# Fitting a minibinder to a DUF2023 protein from Porphyromonas

A surface that mixes charged and nonpolar side chains poses a chemical problem: a binder must cover the nonpolar groups without stranding the charges away from water or a partner. The site studied here, on a DUF2023 domain-containing protein from Porphyromonas, was such a surface. All structures and effects on binding were a prediction model's judgements, not measurements.

Target sequence: MSTEWVMLSDKVYEFQKGIRPLFLCTVSREVAPLLMRRLERAGIAYHLEEISSVSPRVNLFFGKKLCIAIISEMVRGRSLTMLSPEEDFILGTLLGYDTCQQCERYQRRKQSMRQVAAS

Starting 94-residue minibinder: GPRTPEQARALAERYAGYARDDLIDLVEVEDPRQRRLLFEQIAANFNAIAALFAGQGNTEAADRMRRLIGEMLEQESIALVEELFALFDEAIEQ

The predicted pose of the binder on its target:
Amino acid sequence: MSTEWVMLSDKVYEFQKGIRPLFLCTVSREVAPLLMRRLERAGIAYHLEEISSVSPRVNLFFGKKLCIAIISEMVRGRSLTMLSPEEDFILGTLLGYDTCQQCERYQRRKQSMRQVAAS
Amino acid sequence: GPRTPEQARALAERYAGYARDDLIDLVEVEDPRQRRLLFEQIAANFNAIAALFAGQGNTEAADRMRRLIGEMLEQESIALVEELFALFDEAIEQ
């Protein structure tokens, strides 16, 4: 998919300019090896995480070596939807998502956990 | 608003850089499906450049580039990728 590749090239460019220390791409299984080859040639650390055994797409994290080490330990073996509110906040912050939106998301998730009402 | 000539040139040079990286990868790839994906990526980058040229009024360069992109994809030709870079260099000098 040509549009998908332009978006991936933009993310690698942004990393090389130092805009963010960590990026996440959800890409087809066919594209992932090409992106990993590009990252290896550029000396950029990455971590591939399966979404599921049947998904045609995978999650590819790339960025600063320490960020990748942290993320690979944090997410390994789990769906991103299973991360704790704290883990989710760390991930969103490292990905450079809007801080106010991440704080709001965190509060909503903590409040949802507290609002387990008896049914 | 529309892009200034300076903004359009900077974006065109950025996309040309992406196409250069794709070409470097392509030279080392043997798998036919992965090679086709890289040719398609090169085409996408030069189509973005052609659109920038057209938006700046250089419709002749844009049209020439689009025709050459079509030939490059049909033949999966590295030589035609190099011709696309030559056309880019010519057009950016104006």
């Amino acid at each position: 998919m040509s549009t998908e590749w332009v978006m991936l090239s933009d993310k690698v460019y942004e990393f090389q300019k130092g805009i963010r220390p960590l990026f996440l791409c959800t890409v087809s299984r066919e594209v992932a090896p090409l992106l990993m080859r590009r990252l290896e040639r550029a000396g950029i650390a990455y971590h591939l995480e399966e979404i599921s055994s049947v998904s045609p797409r995978v999650n590819l994290f790339f960025g600063k070596k320490l960020c990748i080490a942290i993320i690979s330990e944090m997410v390994r073996g789990r769906s991103l939807t299973m991360l704790s509110p704290e883990e989710d906040f760390i991930l969103g912050t490292l990905l450079g998502y809007d801080t106010c939106q991440q704080c709001e998301r965190y509060q909503r998730r903590k409040q949802s956990m507290r609002q387990v009402a008896a049914s | 608003g529309p892009r200034t000539p300076e903004q359009a040139r900077a974006l065109a040079e950025r996309y040309a850089g992406y196409a250069r990286d794709d070409l470097i990868d392509l030279v080392e790839v043997e798998d036919p499906r992965q090679r086709r994906l890289l040719f398609e990526q090169i085409a996408a980058n030069f189509n973005a450049i052609a659109a920038l040229f057209a938006g700046q009024g250089n419709t002749e360069a844009a049209d020439r580039m689009r025709r050459l992109i079509g030939e490059m994809l049909e033949q999966e030709s590295i030589a035609l990728v190099e011709e696309l870079f030559a056309l880019f260099d010519e057009a950016i000098e104006q």

In the starting model, binder helix 1 met target S9, D10, Y13, R38 and R41, while helix 2 met target S2, W5, E30 and L34. Each mutant was made from the running best and compared with it.

## 1. Binder position 41

Q41->F made the modelled interaction much stronger. The helix 2 glutamine had rested against target W5; phenylalanine reached both W5 and L34, probably suiting these nonpolar neighbours better than an amide. Binder D21 also gained a salt bridge to target R41. This mutant became the running best.

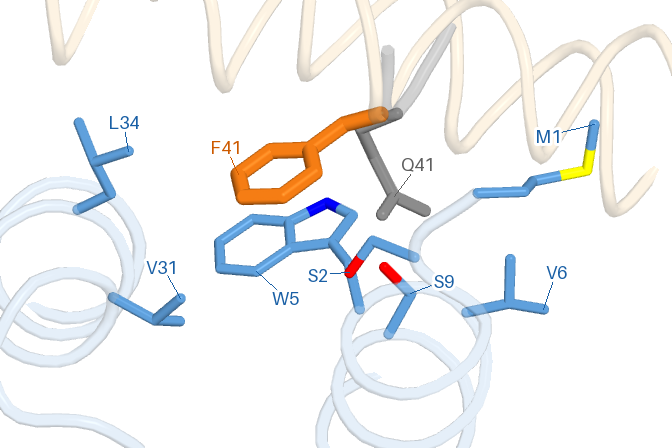
Q41->F near target W5 and L34, with the old side chain gray, the new one orange and target residues blue. Each close-up shows one of several predicted models, with close polar atoms joined by dashes; a bond that most other predictions lack is treated as absent in the text.

## 2. Binder positions 24, 33, 34 and 37

With I24->L, R33->S, Q34->E and L37->R, the mutant came out far behind in the prediction and could not be placed reliably. Binder R33 had paired with target E30, while binder Q34 and L37 had covered target L34. Putting charges beside that leucine may have been costly.

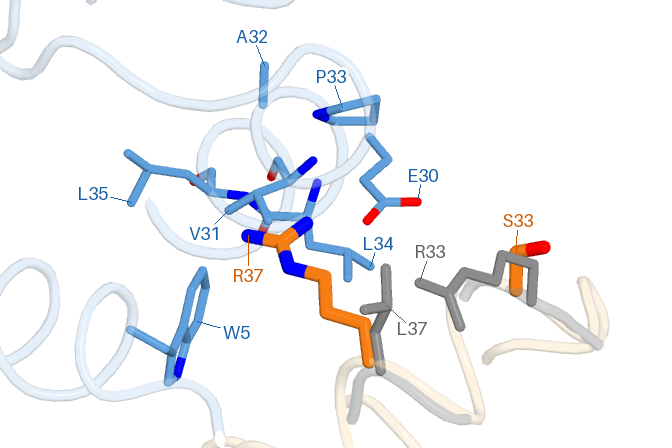
L37->R and R33->S, overlaid on the earlier pose near target E30 and L34.

## 3. Binder position 24

I24->E lowered predicted affinity. The helix 1 isoleucine had lain against target R41, which glutamate only grazed, and binder D21 lost its salt bridge and backbone hydrogen bond to that arginine. Nonpolar support apparently served better here than another opposite charge.

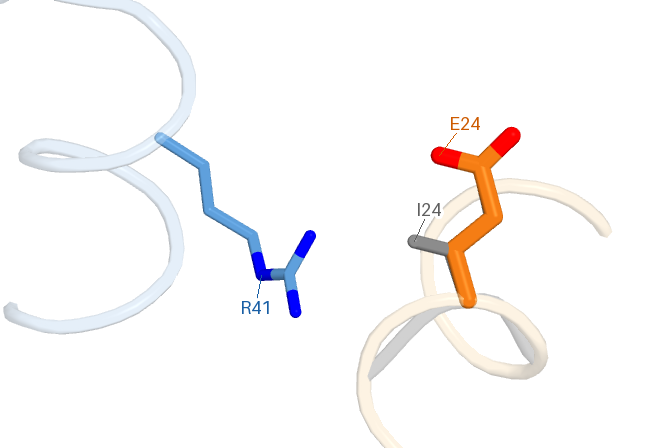
I24->E beside target R41.

## 4. Binder positions 14, 21, 45 and 47

The mutant carrying R14->L, D21->L, N45->Q and N47->V was far inferior by the score. Binder L14 and L21 still touched target Y13 and R38, respectively, but the salt bridges to target D10 and R41 vanished. Binder Q45 made only glancing contacts and V47 no lasting ones. The lost charge pairs were plausible causes, uncompensated by a new one between binder E28 and target R41.

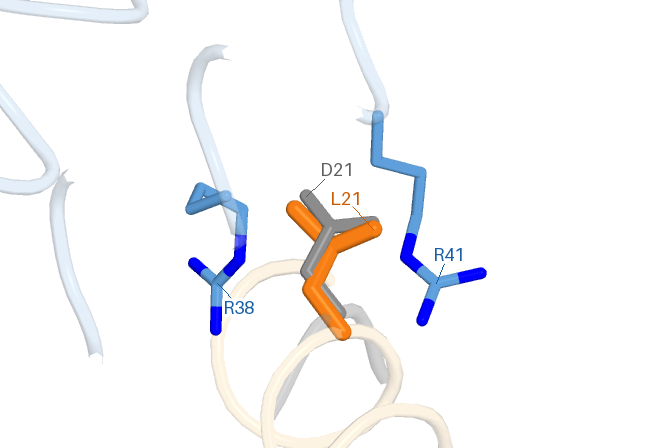
D21->L beside target R38 and R41.

## 5. Binder positions 14, 25, 33 and 37

R14->L, D25->Q, R33->N and L37->H left the binder much less likely to bind, by the model, with no dependable placement. The edits removed the charges that had paired with target D10, R38, R41 and E30, so no single loss could be blamed.

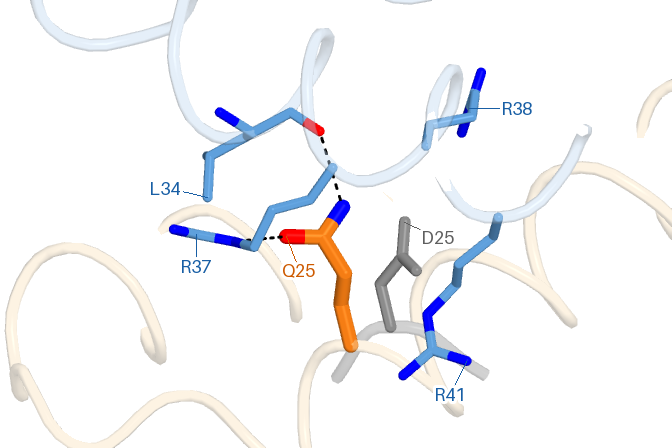
D25->Q among target L34, R37, R38 and R41.

## 6. Binder positions 7, 18, 21 and 93

Together, Q7->E, Y18->H, D21->E and E93->R raised predicted affinity. In helix 1, histidine kept tyrosine's contacts with target S9 and Y13 and its hydrogen bond to D10, while binder E21 preserved the salt bridge to target R41. Binder positions 7 and 93 lay outside the interface. The contacts did not explain the gain, and all four edits entered the running best.

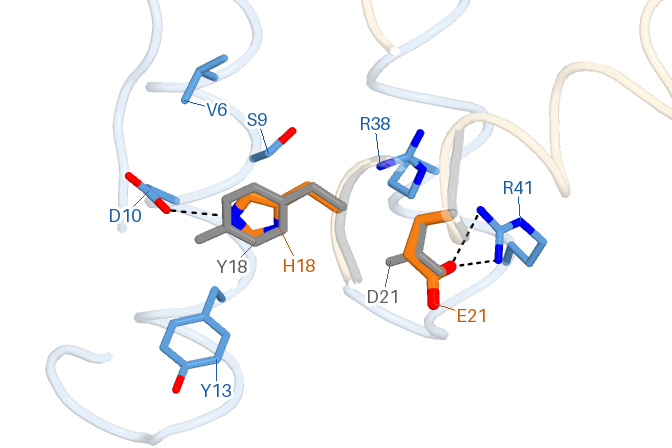
Y18->H and D21->E near target S9, D10, Y13, R38 and R41.

## 7. Binder positions 14, 21, 22 and 38

After R14->E, E21->D, D22->L and L38->F, the modelled interaction became far weaker and its geometry uncertain. Binder position 14 now carried the same charge as its former partner, target D10. Leucine could not reproduce binder D22's hydrogen bond to target W5 or salt bridge to R38. Either change may have contributed.

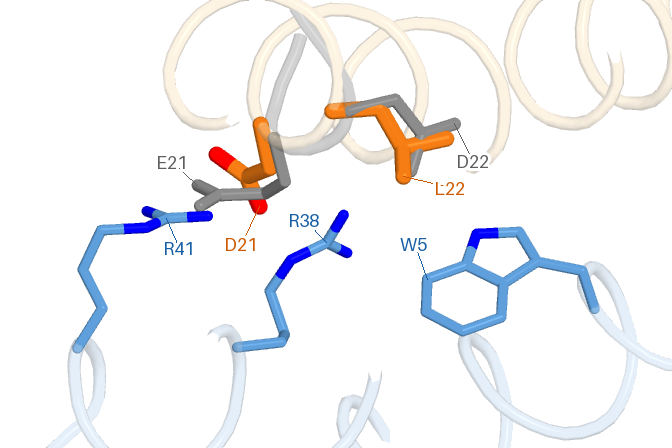
E21->D and D22->L, overlaid on the earlier pose near target W5, R38 and R41.

## 8. Binder position 28

E28->A left predicted affinity essentially unchanged and was not kept. The helix 1 glutamate had formed a salt bridge with target R37, which alanine merely brushed. That pair seemed dispensable, perhaps because water competed for both charges.

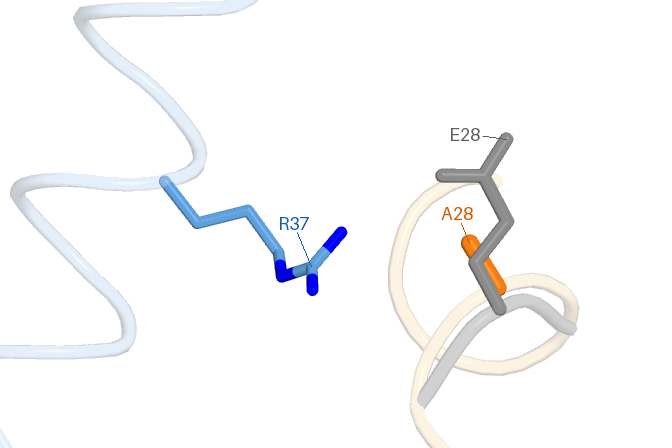
E28->A beside target R37.

## 9. Binder positions 14, 18, 38 and 41

Combining R14->S, H18->F, L38->I and F41->W gave a far inferior score and no trustworthy complex. Serine lacked the charge that had engaged target D10, and phenylalanine could not hydrogen-bond to it. The other edits reshaped the nonpolar surface facing target W5 and L34, with unknown separate effects.

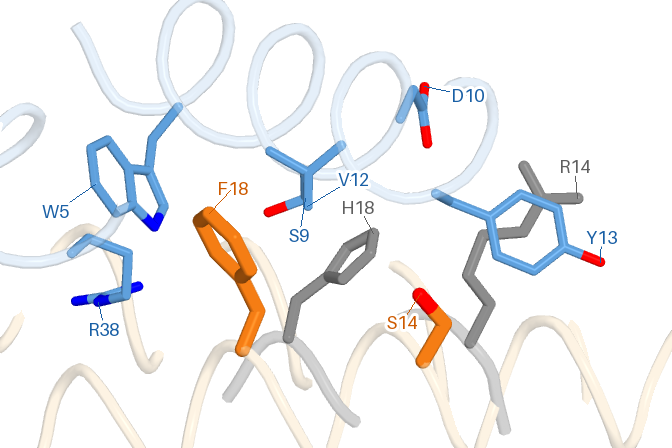
H18->F and R14->S near target S9, D10 and Y13.

## 10. Binder position 25

D25->Q alone weakened the modelled interaction. The helix 1 aspartate had bridged target R38 and R41; glutamine instead hydrogen-bonded to R38 and the backbone of target L34. Binder I24 and V29 also lost contact with target R41 and R37, respectively, although binder E28 gained a salt bridge to R41. A neutral amide appeared a poor substitute for a charge between two arginines.

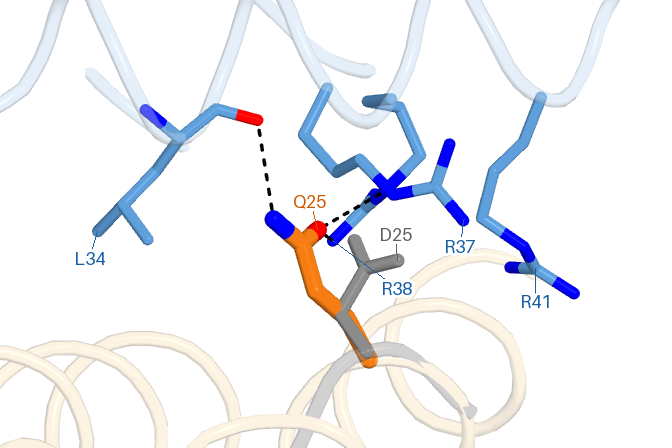
D25->Q among target L34, R37, R38 and R41.

## 11. Binder position 28

E28->R put the mutant far behind in the prediction. The salt bridge to target R37 disappeared, and the new arginine found no lasting partner. Since alanine had been tolerated here, repulsion from the target's arginines was a likelier explanation than the missing bridge.

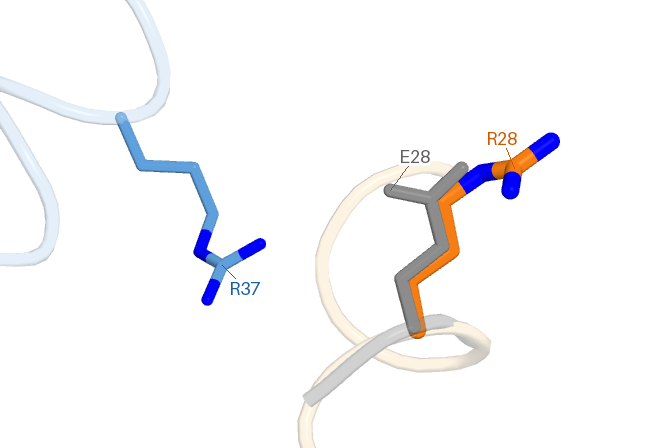
E28->R beside target R37.

## 12. Binder positions 21, 22, 28 and 44

With E21->A, D22->A, E28->R and A44->L, predicted affinity fell steeply and the binder's position was unresolved. Three acids that had paired with target R41, R38 and R37 were gone, and a bulkier side chain replaced the alanine against target S2. E28->R had already been costly alone, so the others' shares remained unknown.

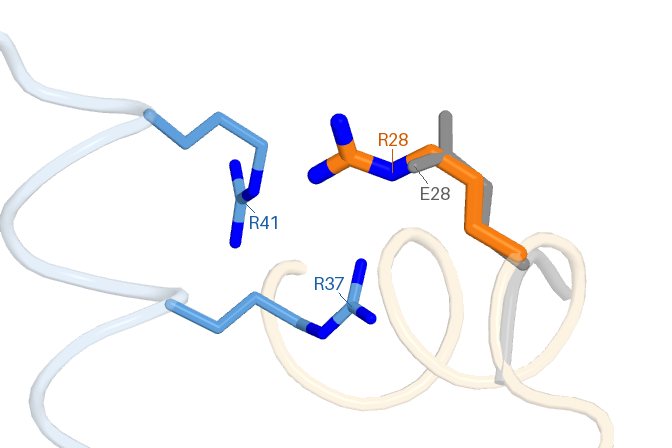
E28->R, overlaid on the earlier pose near target R37 and R41.

## 13. Binder positions 34, 37, 40 and 44

The helix 2 edits Q34->F, L37->K, E40->L and A44->S made binding much less likely, by the model, which found no convincing arrangement. The first two positions had covered target L34, and the last two had approached target S2. Lysine might have paired with target E30, but perhaps sacrificed needed nonpolar contact.

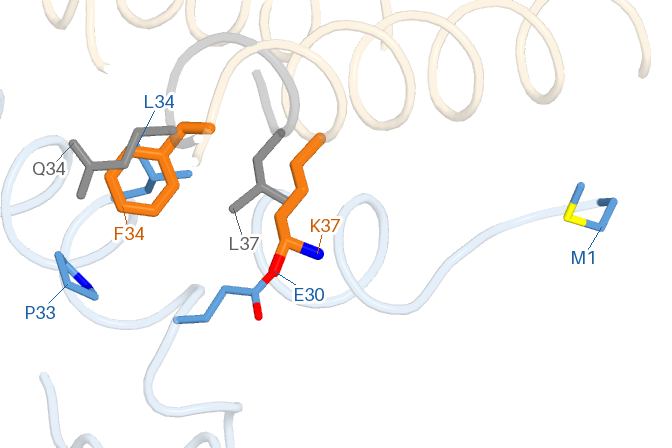
L37->K and Q34->F near target M1, E30, P33 and L34.

## 14. Binder position 45

N45->H came out ahead in the prediction. The helix 2 asparagine had only skimmed target W5 and V6, whereas histidine settled against V6. Its larger, flat ring probably covered the valine better. This mutant became the running best.

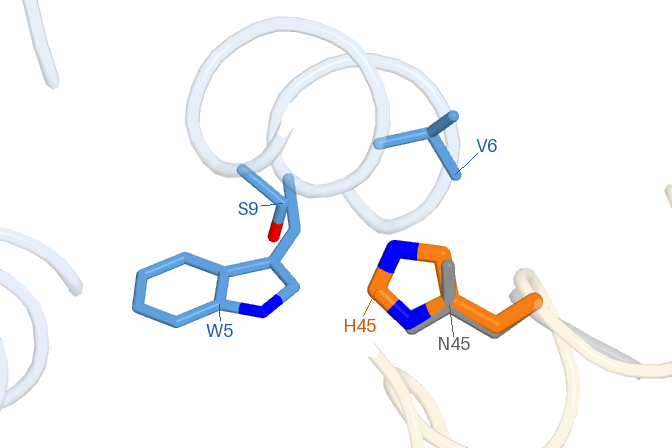
N45->H near target W5, V6 and S9.

## 15. Binder position 21

E21->D was about level by the score and was not adopted. Aspartate retained the backbone hydrogen bonds to target R38 and R41 and the salt bridge to R41. Either acid seemed to serve, suggesting that the gain in mutant 6 had come from its other edits.

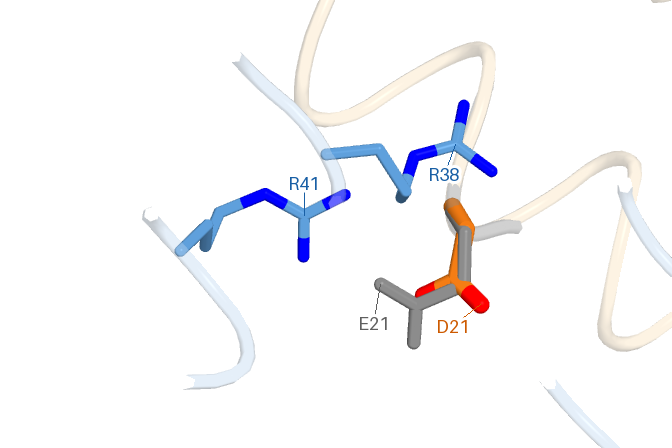
E21->D beside target R38 and R41.

## 16. Binder positions 29, 34, 37 and 41

V29->W, Q34->V, L37->A and F41->M greatly weakened the modelled interaction, leaving its structure in doubt. The loop valine had touched target R37, and the other three residues had surrounded target L34. Shortening the binder's leucine and removing its aromatic ring may have uncovered that patch.

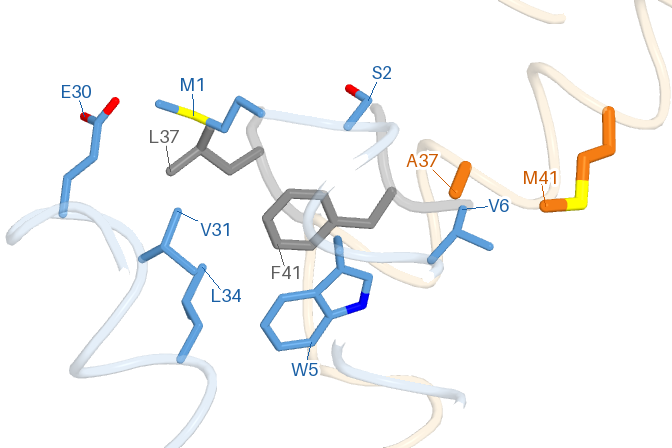
F41->M and L37->A, overlaid on the earlier pose near target M1, W5, E30 and L34.

## 17. Binder positions 14, 24, 37 and 38

For R14->H, I24->V, L37->D and L38->N, predicted affinity was far lower, and no reliable binding mode emerged. Two leucines that had enclosed target L34 became polar, one bringing an acid near target E30. Histidine was also unlikely to sustain the salt bridge to target D10.

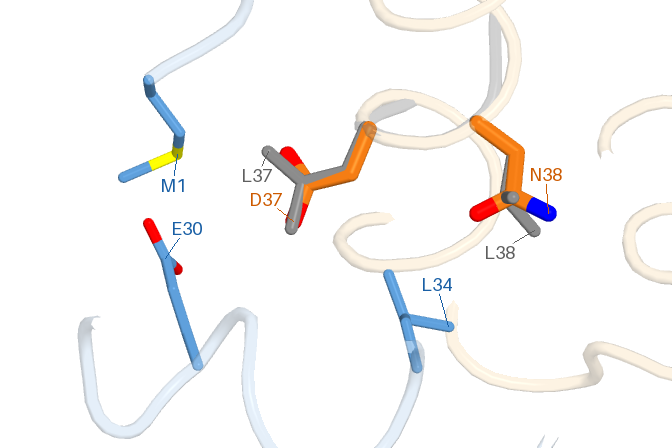
L37->D and L38->N, overlaid on the earlier pose near target M1, E30 and L34.

## 18. Binder positions 18, 30, 56 and 72

H18->Q, E30->R, Q56->N and M72->F made the mutant inferior by the score. Binder Q18 kept contact with target S9 but lost Y13 and the hydrogen bond to D10. This was the most direct explanation, although the other three edits, none in sustained contact with the target, could have acted indirectly.

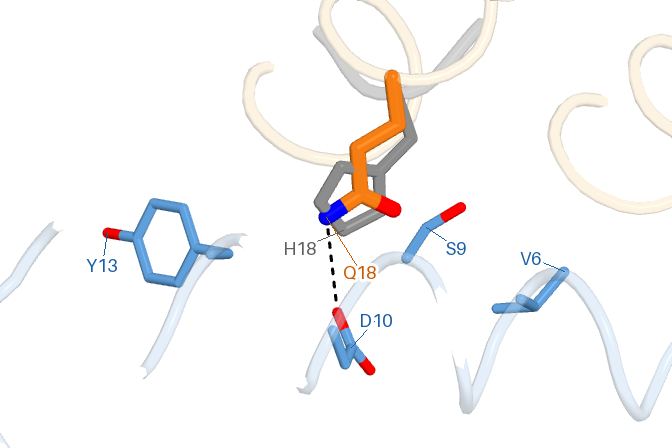
H18->Q near target S9, D10 and Y13.

## What the target asked of a binder

The overall best was mutant 14, carrying Q7->E, Y18->H, D21->E, Q41->F, N45->H and E93->R. Its interface was confidently modelled, and its predicted affinity was far above that of the starting design.

Final sequence: GPRTPEEARALAERYAGHAREDLIDLVEVEDPRQRRLLFEFIAAHFNAIAALFAGQGNTEAADRMRRLIGEMLEQESIALVEELFALFDEAIRQ

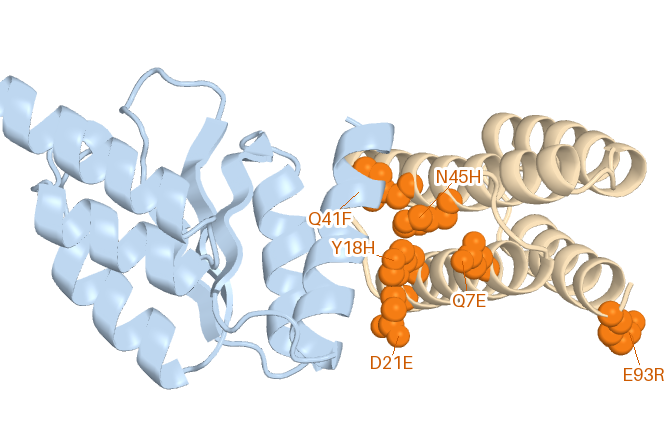
The final complex, with the target pale blue, the binder pale orange and side chains differing from the start as orange spheres.

On helix 2, the predictions favored rings over amides: binder F41 against target W5 and L34, and binder H45 against target V6. Binder L37 and L38 completed the nonpolar cover of target L34, although neither was edited alone.

On helix 1, they favored acids facing target R38 and R41: aspartate at binder position 25, either acid at 21 and, less certainly, D22, with nonpolar I24 alongside. Binder R14 and a hydrogen-bonding ring at 18 appeared to suit target D10 and Y13, on evidence from combined edits only.

The predictions argued against arginine at binder position 28, glutamate at 24 and a neutral amide at 25 and, more tentatively, against losing the leucines around target L34 or the partners of target D10.